Minibinder design against CcmA

A methionine in the loop between two strands marks the binding site on integral membrane protein CcmA, a Bacteroidota protein involved in cell shape determination. All structures and binding outcomes here come from computer prediction, and none has been measured experimentally.

Target sequence: MRNSKSKSKSDHSIESQPIDTVIGTDILFKGDIRGESIIRVDGTVEGNLSLSKGIVVGEKAKVTGNLKSDRIIIYGSISGDIECKELNIKSSGTVNGNIQADNVEIEMGGKYNGNLSMQPSPPLHRQKTKKTAESNG

Starting binder, 70 residues: GPPPAGTWTLRLNGIGLEAWLLPDGSPRVVYDDPDVEVRVREEDGVIILEIDMPDRVITLRLRLRSAAEQ

The starting binder's first strand and the loop after it pair with the target backbone at Tyr112 and Gly114. Its sixth strand pairs with target Val104, Ile106 and the loop methionine, Met108. Each round makes substitutions in the incumbent, the best binder so far, and is judged against it.

1. Trp8→Phe is predicted to be severely damaging. In the first strand, the tryptophan lies against target Ile106, Glu107 and Met108 and hydrogen-bonds to the backbone of the first two. The variant has no reliable bound model. Phenylalanine is smaller and lacks the indole NH, so lost packing and lost hydrogen bonding are both plausible causes. The starting design stays.

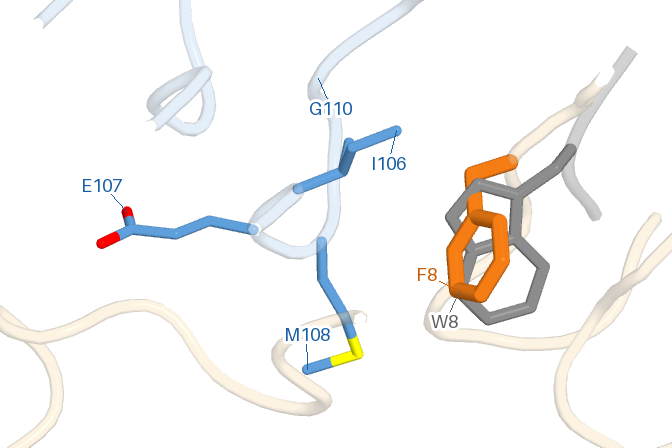
Trp8→Phe near target Ile106, Glu107, Met108 and Gly110, with the old side chain gray, the new one orange and target residues blue. Dashes in these pictures mark polar contacts in a single prediction; the description keeps to bonds found in a majority of the models.

2. Thr9→Leu + Glu37→Arg is predicted to be very harmful and is dropped. Binder Thr9, in the first strand, only grazes target Lys111 and Tyr112, while binder Glu37, in the fourth, has no stable contact. The variant cannot be placed with confidence, which these sparse contacts do not explain.

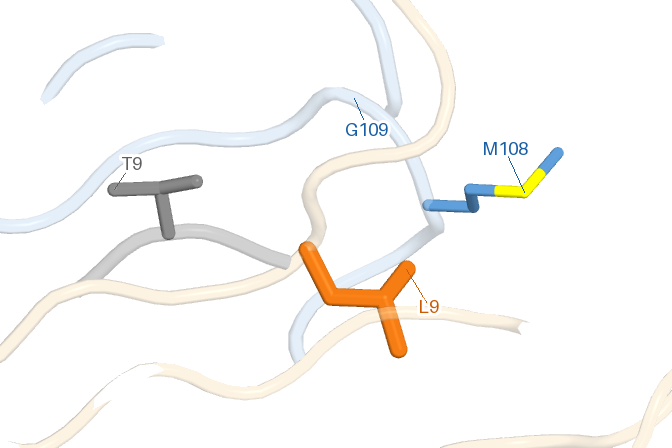
Thr9→Leu overlaid on the earlier design's pose, near target Met108 and Gly109.

3. Arg65→Pro is predicted to be advantageous and gives a new incumbent. The loop arginine only brushes target Ser91, Glu107 and Met108, whereas proline rests against Met108. Elsewhere, binder Thr7 gains a backbone hydrogen bond with target Gly109, and binder Leu62 loses contact with target Ile106. A rigid, nonpolar ring may suit the methionine better than a flexible, charged chain.

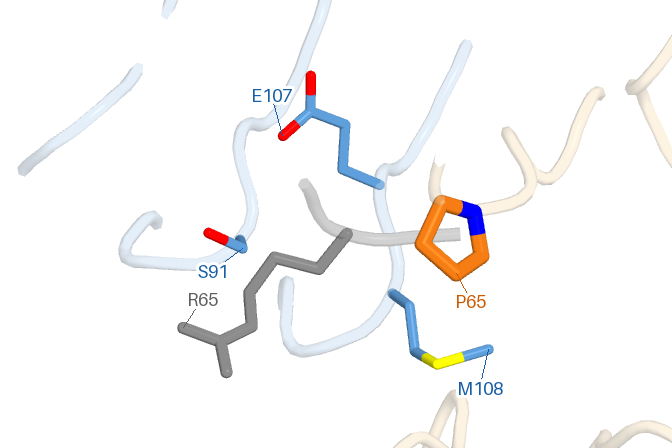
Arg65→Pro beside target Ser91, Glu107 and Met108.

4. For Arg28→Pro + Val30→Pro, the prediction is severe damage, so the incumbent stands. Neither third-strand residue has a lasting target contact, yet the variant yields no dependable complex. Proline lacks the backbone NH used in strand pairing, so the harm may lie in the binder's own sheet.

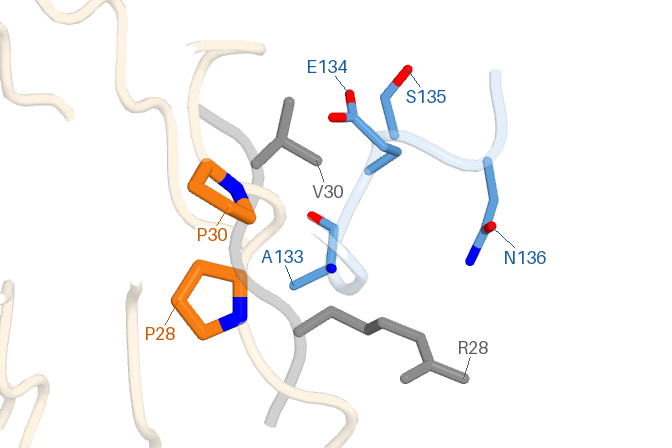
Arg28→Pro + Val30→Pro overlaid on the earlier pose, near target Ala133, Glu134, Ser135 and Asn136.

5. Leu60→Met + Arg63→Tyr is predicted to be highly damaging and is discarded. In the sixth strand, binder Leu60 sits against target Val104 and Leu116, while binder Arg63 forms a salt bridge with target Glu105 and pairs with the backbone of target Ile106. The variant's placement is uncertain. Tyrosine removes the positive charge and methionine reshapes a hydrophobic contact, and either could be responsible.

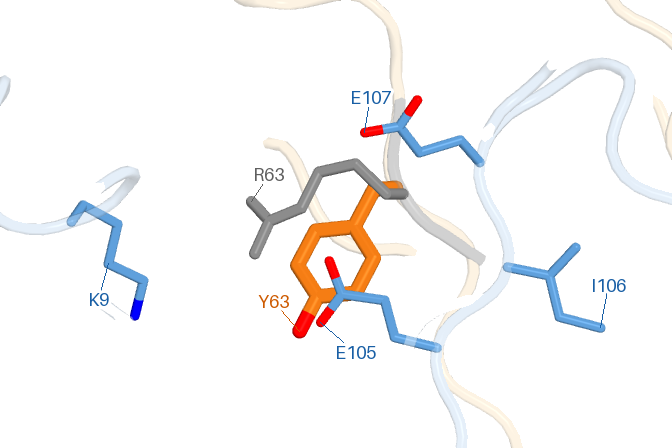
Arg63→Tyr overlaid on the earlier pose, with target Lys9, Glu105, Ile106 and Glu107.

6. Arg56→Gly + Leu64→Asp is predicted to be helpful, and both are carried forward. Glycine gives up the sixth-strand arginine's hydrogen bond to the backbone of target Leu116. The loop leucine has no stable contact in the incumbent, but aspartate lies against target Met108. The binder shifts, restoring its Leu62 contact with target Ile106 and losing its Thr7 bond to target Gly109. These exchanges do not clearly explain the gain, and neither substitution can be credited alone.

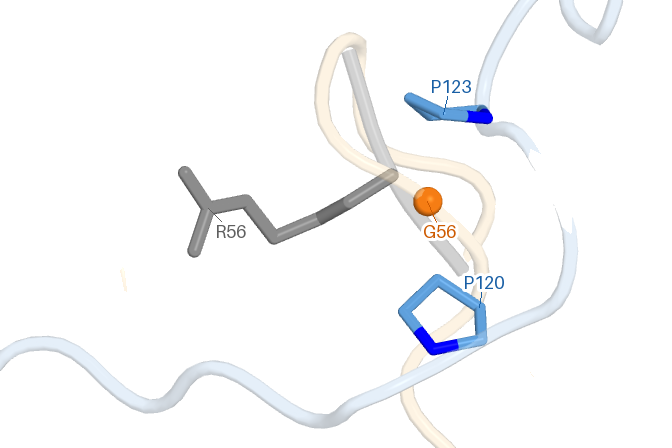
Arg56→Gly with the old binder overlaid on the new pose, near target Pro120 and Pro123.

7. Tyr31→Trp + Asp33→Asn brings a predicted advantage, and this variant becomes the incumbent. In the third strand, tryptophan reaches target Ser135, where tyrosine has no persistent contact. Binder loop position 33 stays off the interface either way. The binder repositions, and its Leu62 leaves target Ile106. The larger ring may add useful surface, although removing a negative charge could also contribute.

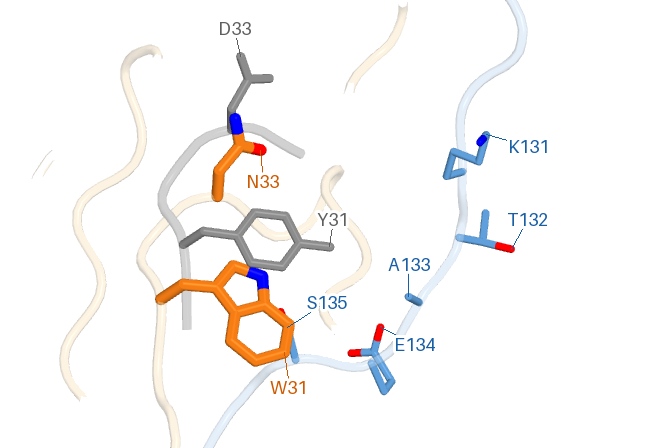
Tyr31→Trp + Asp33→Asn with the target stretch from Lys131 to Ser135.

8. Thr7→Ser + Trp8→Phe is predicted to be harmful and is not kept. In the incumbent, loop residue Thr7 again shares a backbone hydrogen bond with target Gly109, whereas serine merely grazes target Met108. Phenylalanine still touches target Glu107 and Met108 but loses the hydrogen bonding and the packing against target Ile106, which binder Leu62 now contacts. Round 1 makes the tryptophan's loss a likely contributor.

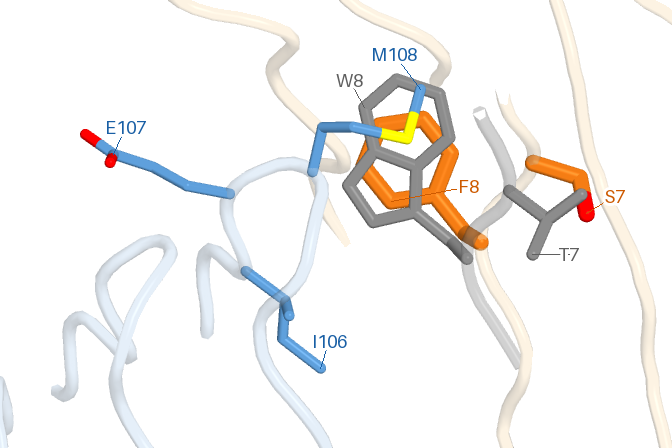
Thr7→Ser + Trp8→Phe beside target Ile106, Glu107 and Met108.

9. With Trp8→Phe + Arg28→Tyr, the predicted effect is damaging, and the incumbent remains. Of the tryptophan's partners, phenylalanine retains only target Met108. Binder position 28, in the third strand, has no stable contact before or after. The binder moves, and its Arg11 loses a backbone bond with target Gly114, suggesting that the first strand sits less securely.

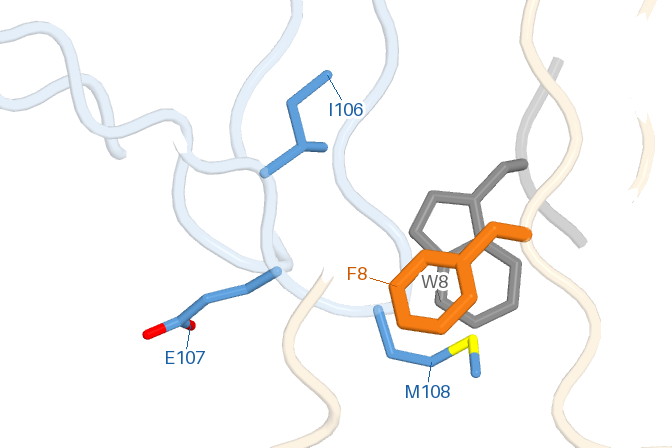
Trp8→Phe with target Ile106, Glu107 and Met108.

10. Arg28→Pro + Val36→Phe is predicted to do great harm and is set aside. Neither the strand arginine nor the loop valine holds a target contact, and no trustworthy complex emerges for the variant. Proline at binder position 28 is shared with round 4, which fits a disrupted third strand, but it is not tested alone.

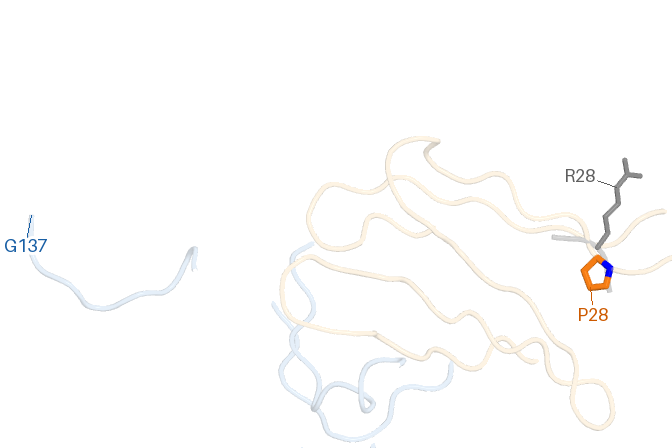
Arg28→Pro near target Gly137.

11. Arg61→Leu + Arg63→Met is predicted to be severely damaging, leaving the incumbent in place. Both sixth-strand arginines form salt bridges with target Glu105, while their backbones pair with target Val104, Ile106 and Met108. The variant has no convincing bound arrangement. Leucine and methionine can still make backbone bonds, so lost charge pairing is the likelier cause.

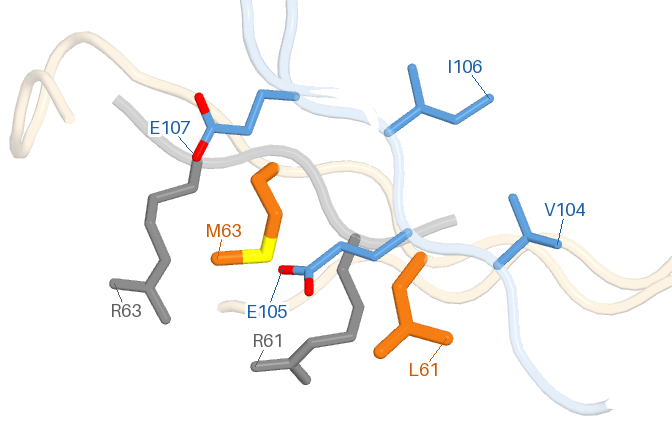
Arg61→Leu + Arg63→Met alongside target Val104, Glu105, Ile106 and Glu107.

12. Heavy damage is also predicted for Asn13→Tyr + Arg61→Leu, which is rejected. Binder Asn13, just past the first strand, touches target Asn115 and hydrogen-bonds to the backbone of target Gly114 and Leu116. The variant cannot be positioned reliably. Tyrosine may be too bulky for this polar spot, and leucine cannot replace the arginine's salt bridge to target Glu105, but the two effects are not separated.

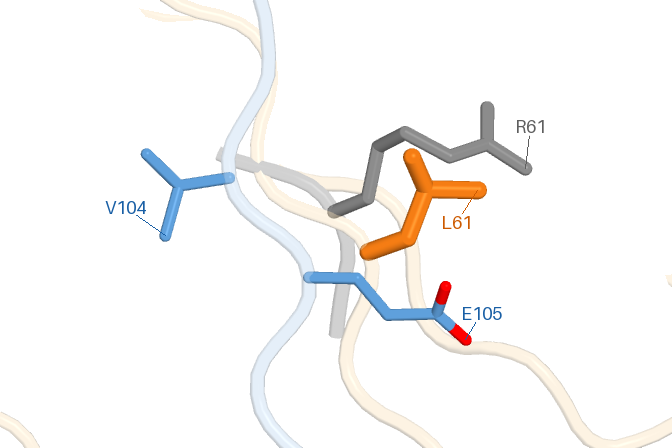
Arg61→Leu beside target Val104 and Glu105.

13. Leu60→Tyr + Asp64→Ser is predicted to be very harmful and goes no further. The incumbent's Leu60 meets target Val104 and Leu116, and its Asp64 meets target Met108. The variant's model is too uncertain to assign contacts. A large, hydroxyl-bearing ring may fit the hydrophobic patch poorly, though here, as in round 5, the leucine changes together with another residue.

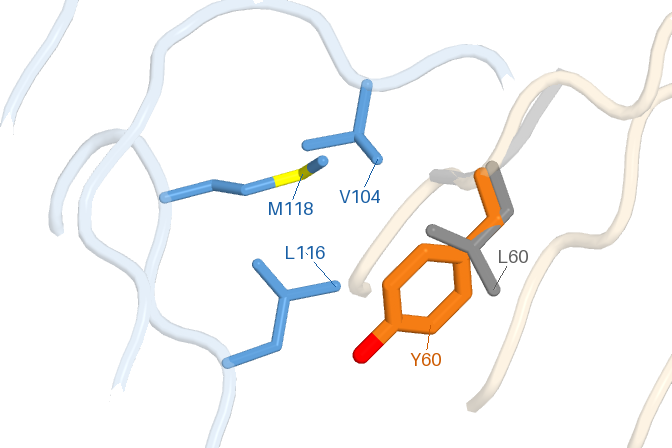
Leu60→Tyr overlaid on the earlier pose, with target Val104, Leu116 and Met118.

14. Leu12→Ile + Pro34→Tyr is predicted to be tolerated, with no clear gain, so the incumbent stays. In the first strand, isoleucine keeps leucine's contact with target Tyr112 and adds target Leu116, and binder Leu10 also reaches that tyrosine. Binder loop position 34 remains off the interface. A similar hydrophobic side chain seems to serve equally well, and extra contacts need not improve a design.

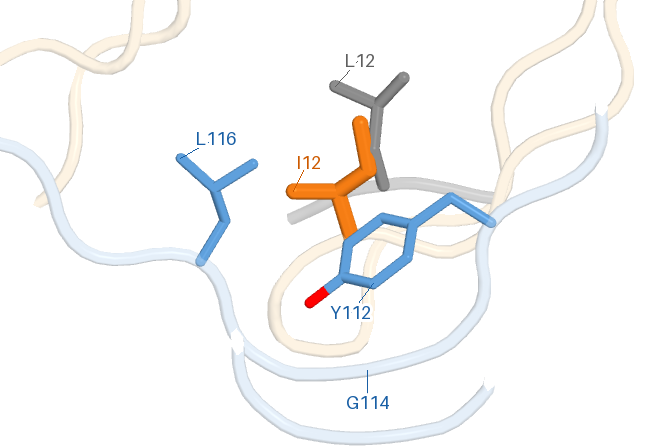
Leu12→Ile among target Tyr112, Gly114 and Leu116.

15. Pro4→Lys + Asp35→Glu is predicted to be harmless but no better, and is not adopted. Both positions lie in binder loops without lasting target contacts before or after. That probably explains the neutral result, even though the binder's placement shifts.

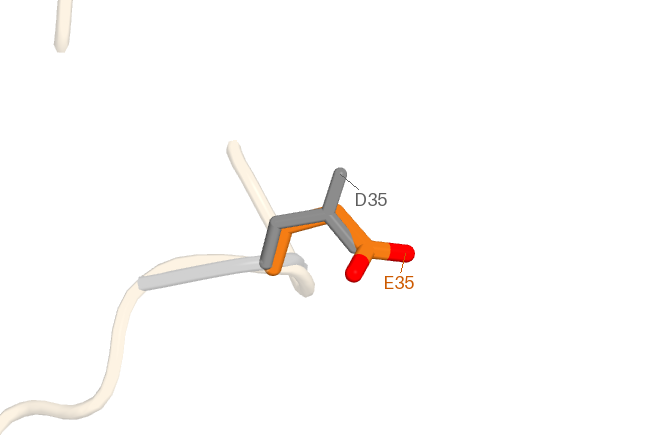
Asp35→Glu with the old binder overlaid on the new pose and no target residue close enough to draw.

16. Trp8→Phe, made alone on the present incumbent, is predicted to be damaging and is not retained. Phenylalanine touches only target Met108, giving up packing and hydrogen bonding with target Ile106 and Glu107. As the binder shifts, its Leu62 replaces its Leu10 against target Ile106, and its Arg11 loses a backbone bond with target Tyr112. The penalty is milder than in round 1, perhaps because the accumulated substitutions support the interface.

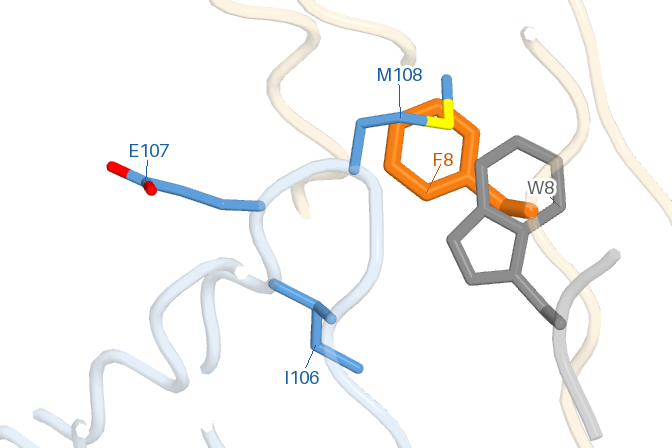
Trp8→Phe next to target Ile106, Glu107 and Met108.

The best design overall comes from round 7 and carries Tyr31→Trp + Asp33→Asn + Arg56→Gly + Leu64→Asp + Arg65→Pro. It is predicted to be far better than the start, and its interface is modelled with confidence.

Final binder: GPPPAGTWTLRLNGIGLEAWLLPDGSPRVVWDNPDVEVRVREEDGVIILEIDMPDGVITLRLRDPSAAEQ

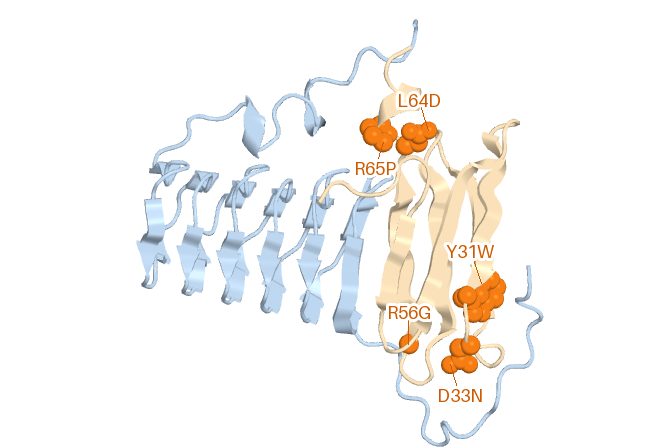
The whole final complex, with the target pale blue, the binder pale orange and side chains that differ from the start shown as orange spheres.

Against this target, the predictions favor a binder that pairs its backbone with both strands of the site. Binder Arg11 and Asn13 bond to target Tyr112 and Gly114, while binder Arg61 and Arg63 bond to target Val104, Ile106 and Met108. The clearest side-chain preference is tryptophan at binder position 8, where it offers a broad ring and a hydrogen-bond donor to the target stretch from Ile106 to Met108.

Paired substitutions suggest, less directly, a preference for positive charge at binder positions 61 and 63, opposite target Glu105, and for a compact polar residue at 13. Aliphatic side chains at binder positions 10, 12, 58 and 60 cover target Ile106, Tyr112, Leu116 and Val104, with leucine or isoleucine acceptable at 12 and leucine the safest choice at 60. At the edge of the site, the predictions favor proline over arginine at binder position 65, which finally rests on target Glu107. Binder Trp31 and Asp64 add contacts with target Ser135 and Met108, though their separate benefits are unproven.

The predictions argue against phenylalanine at binder position 8 and, more tentatively, against uncharged replacements for the arginines facing target Glu105 and proline within the binder's third strand, even where that strand does not touch the target.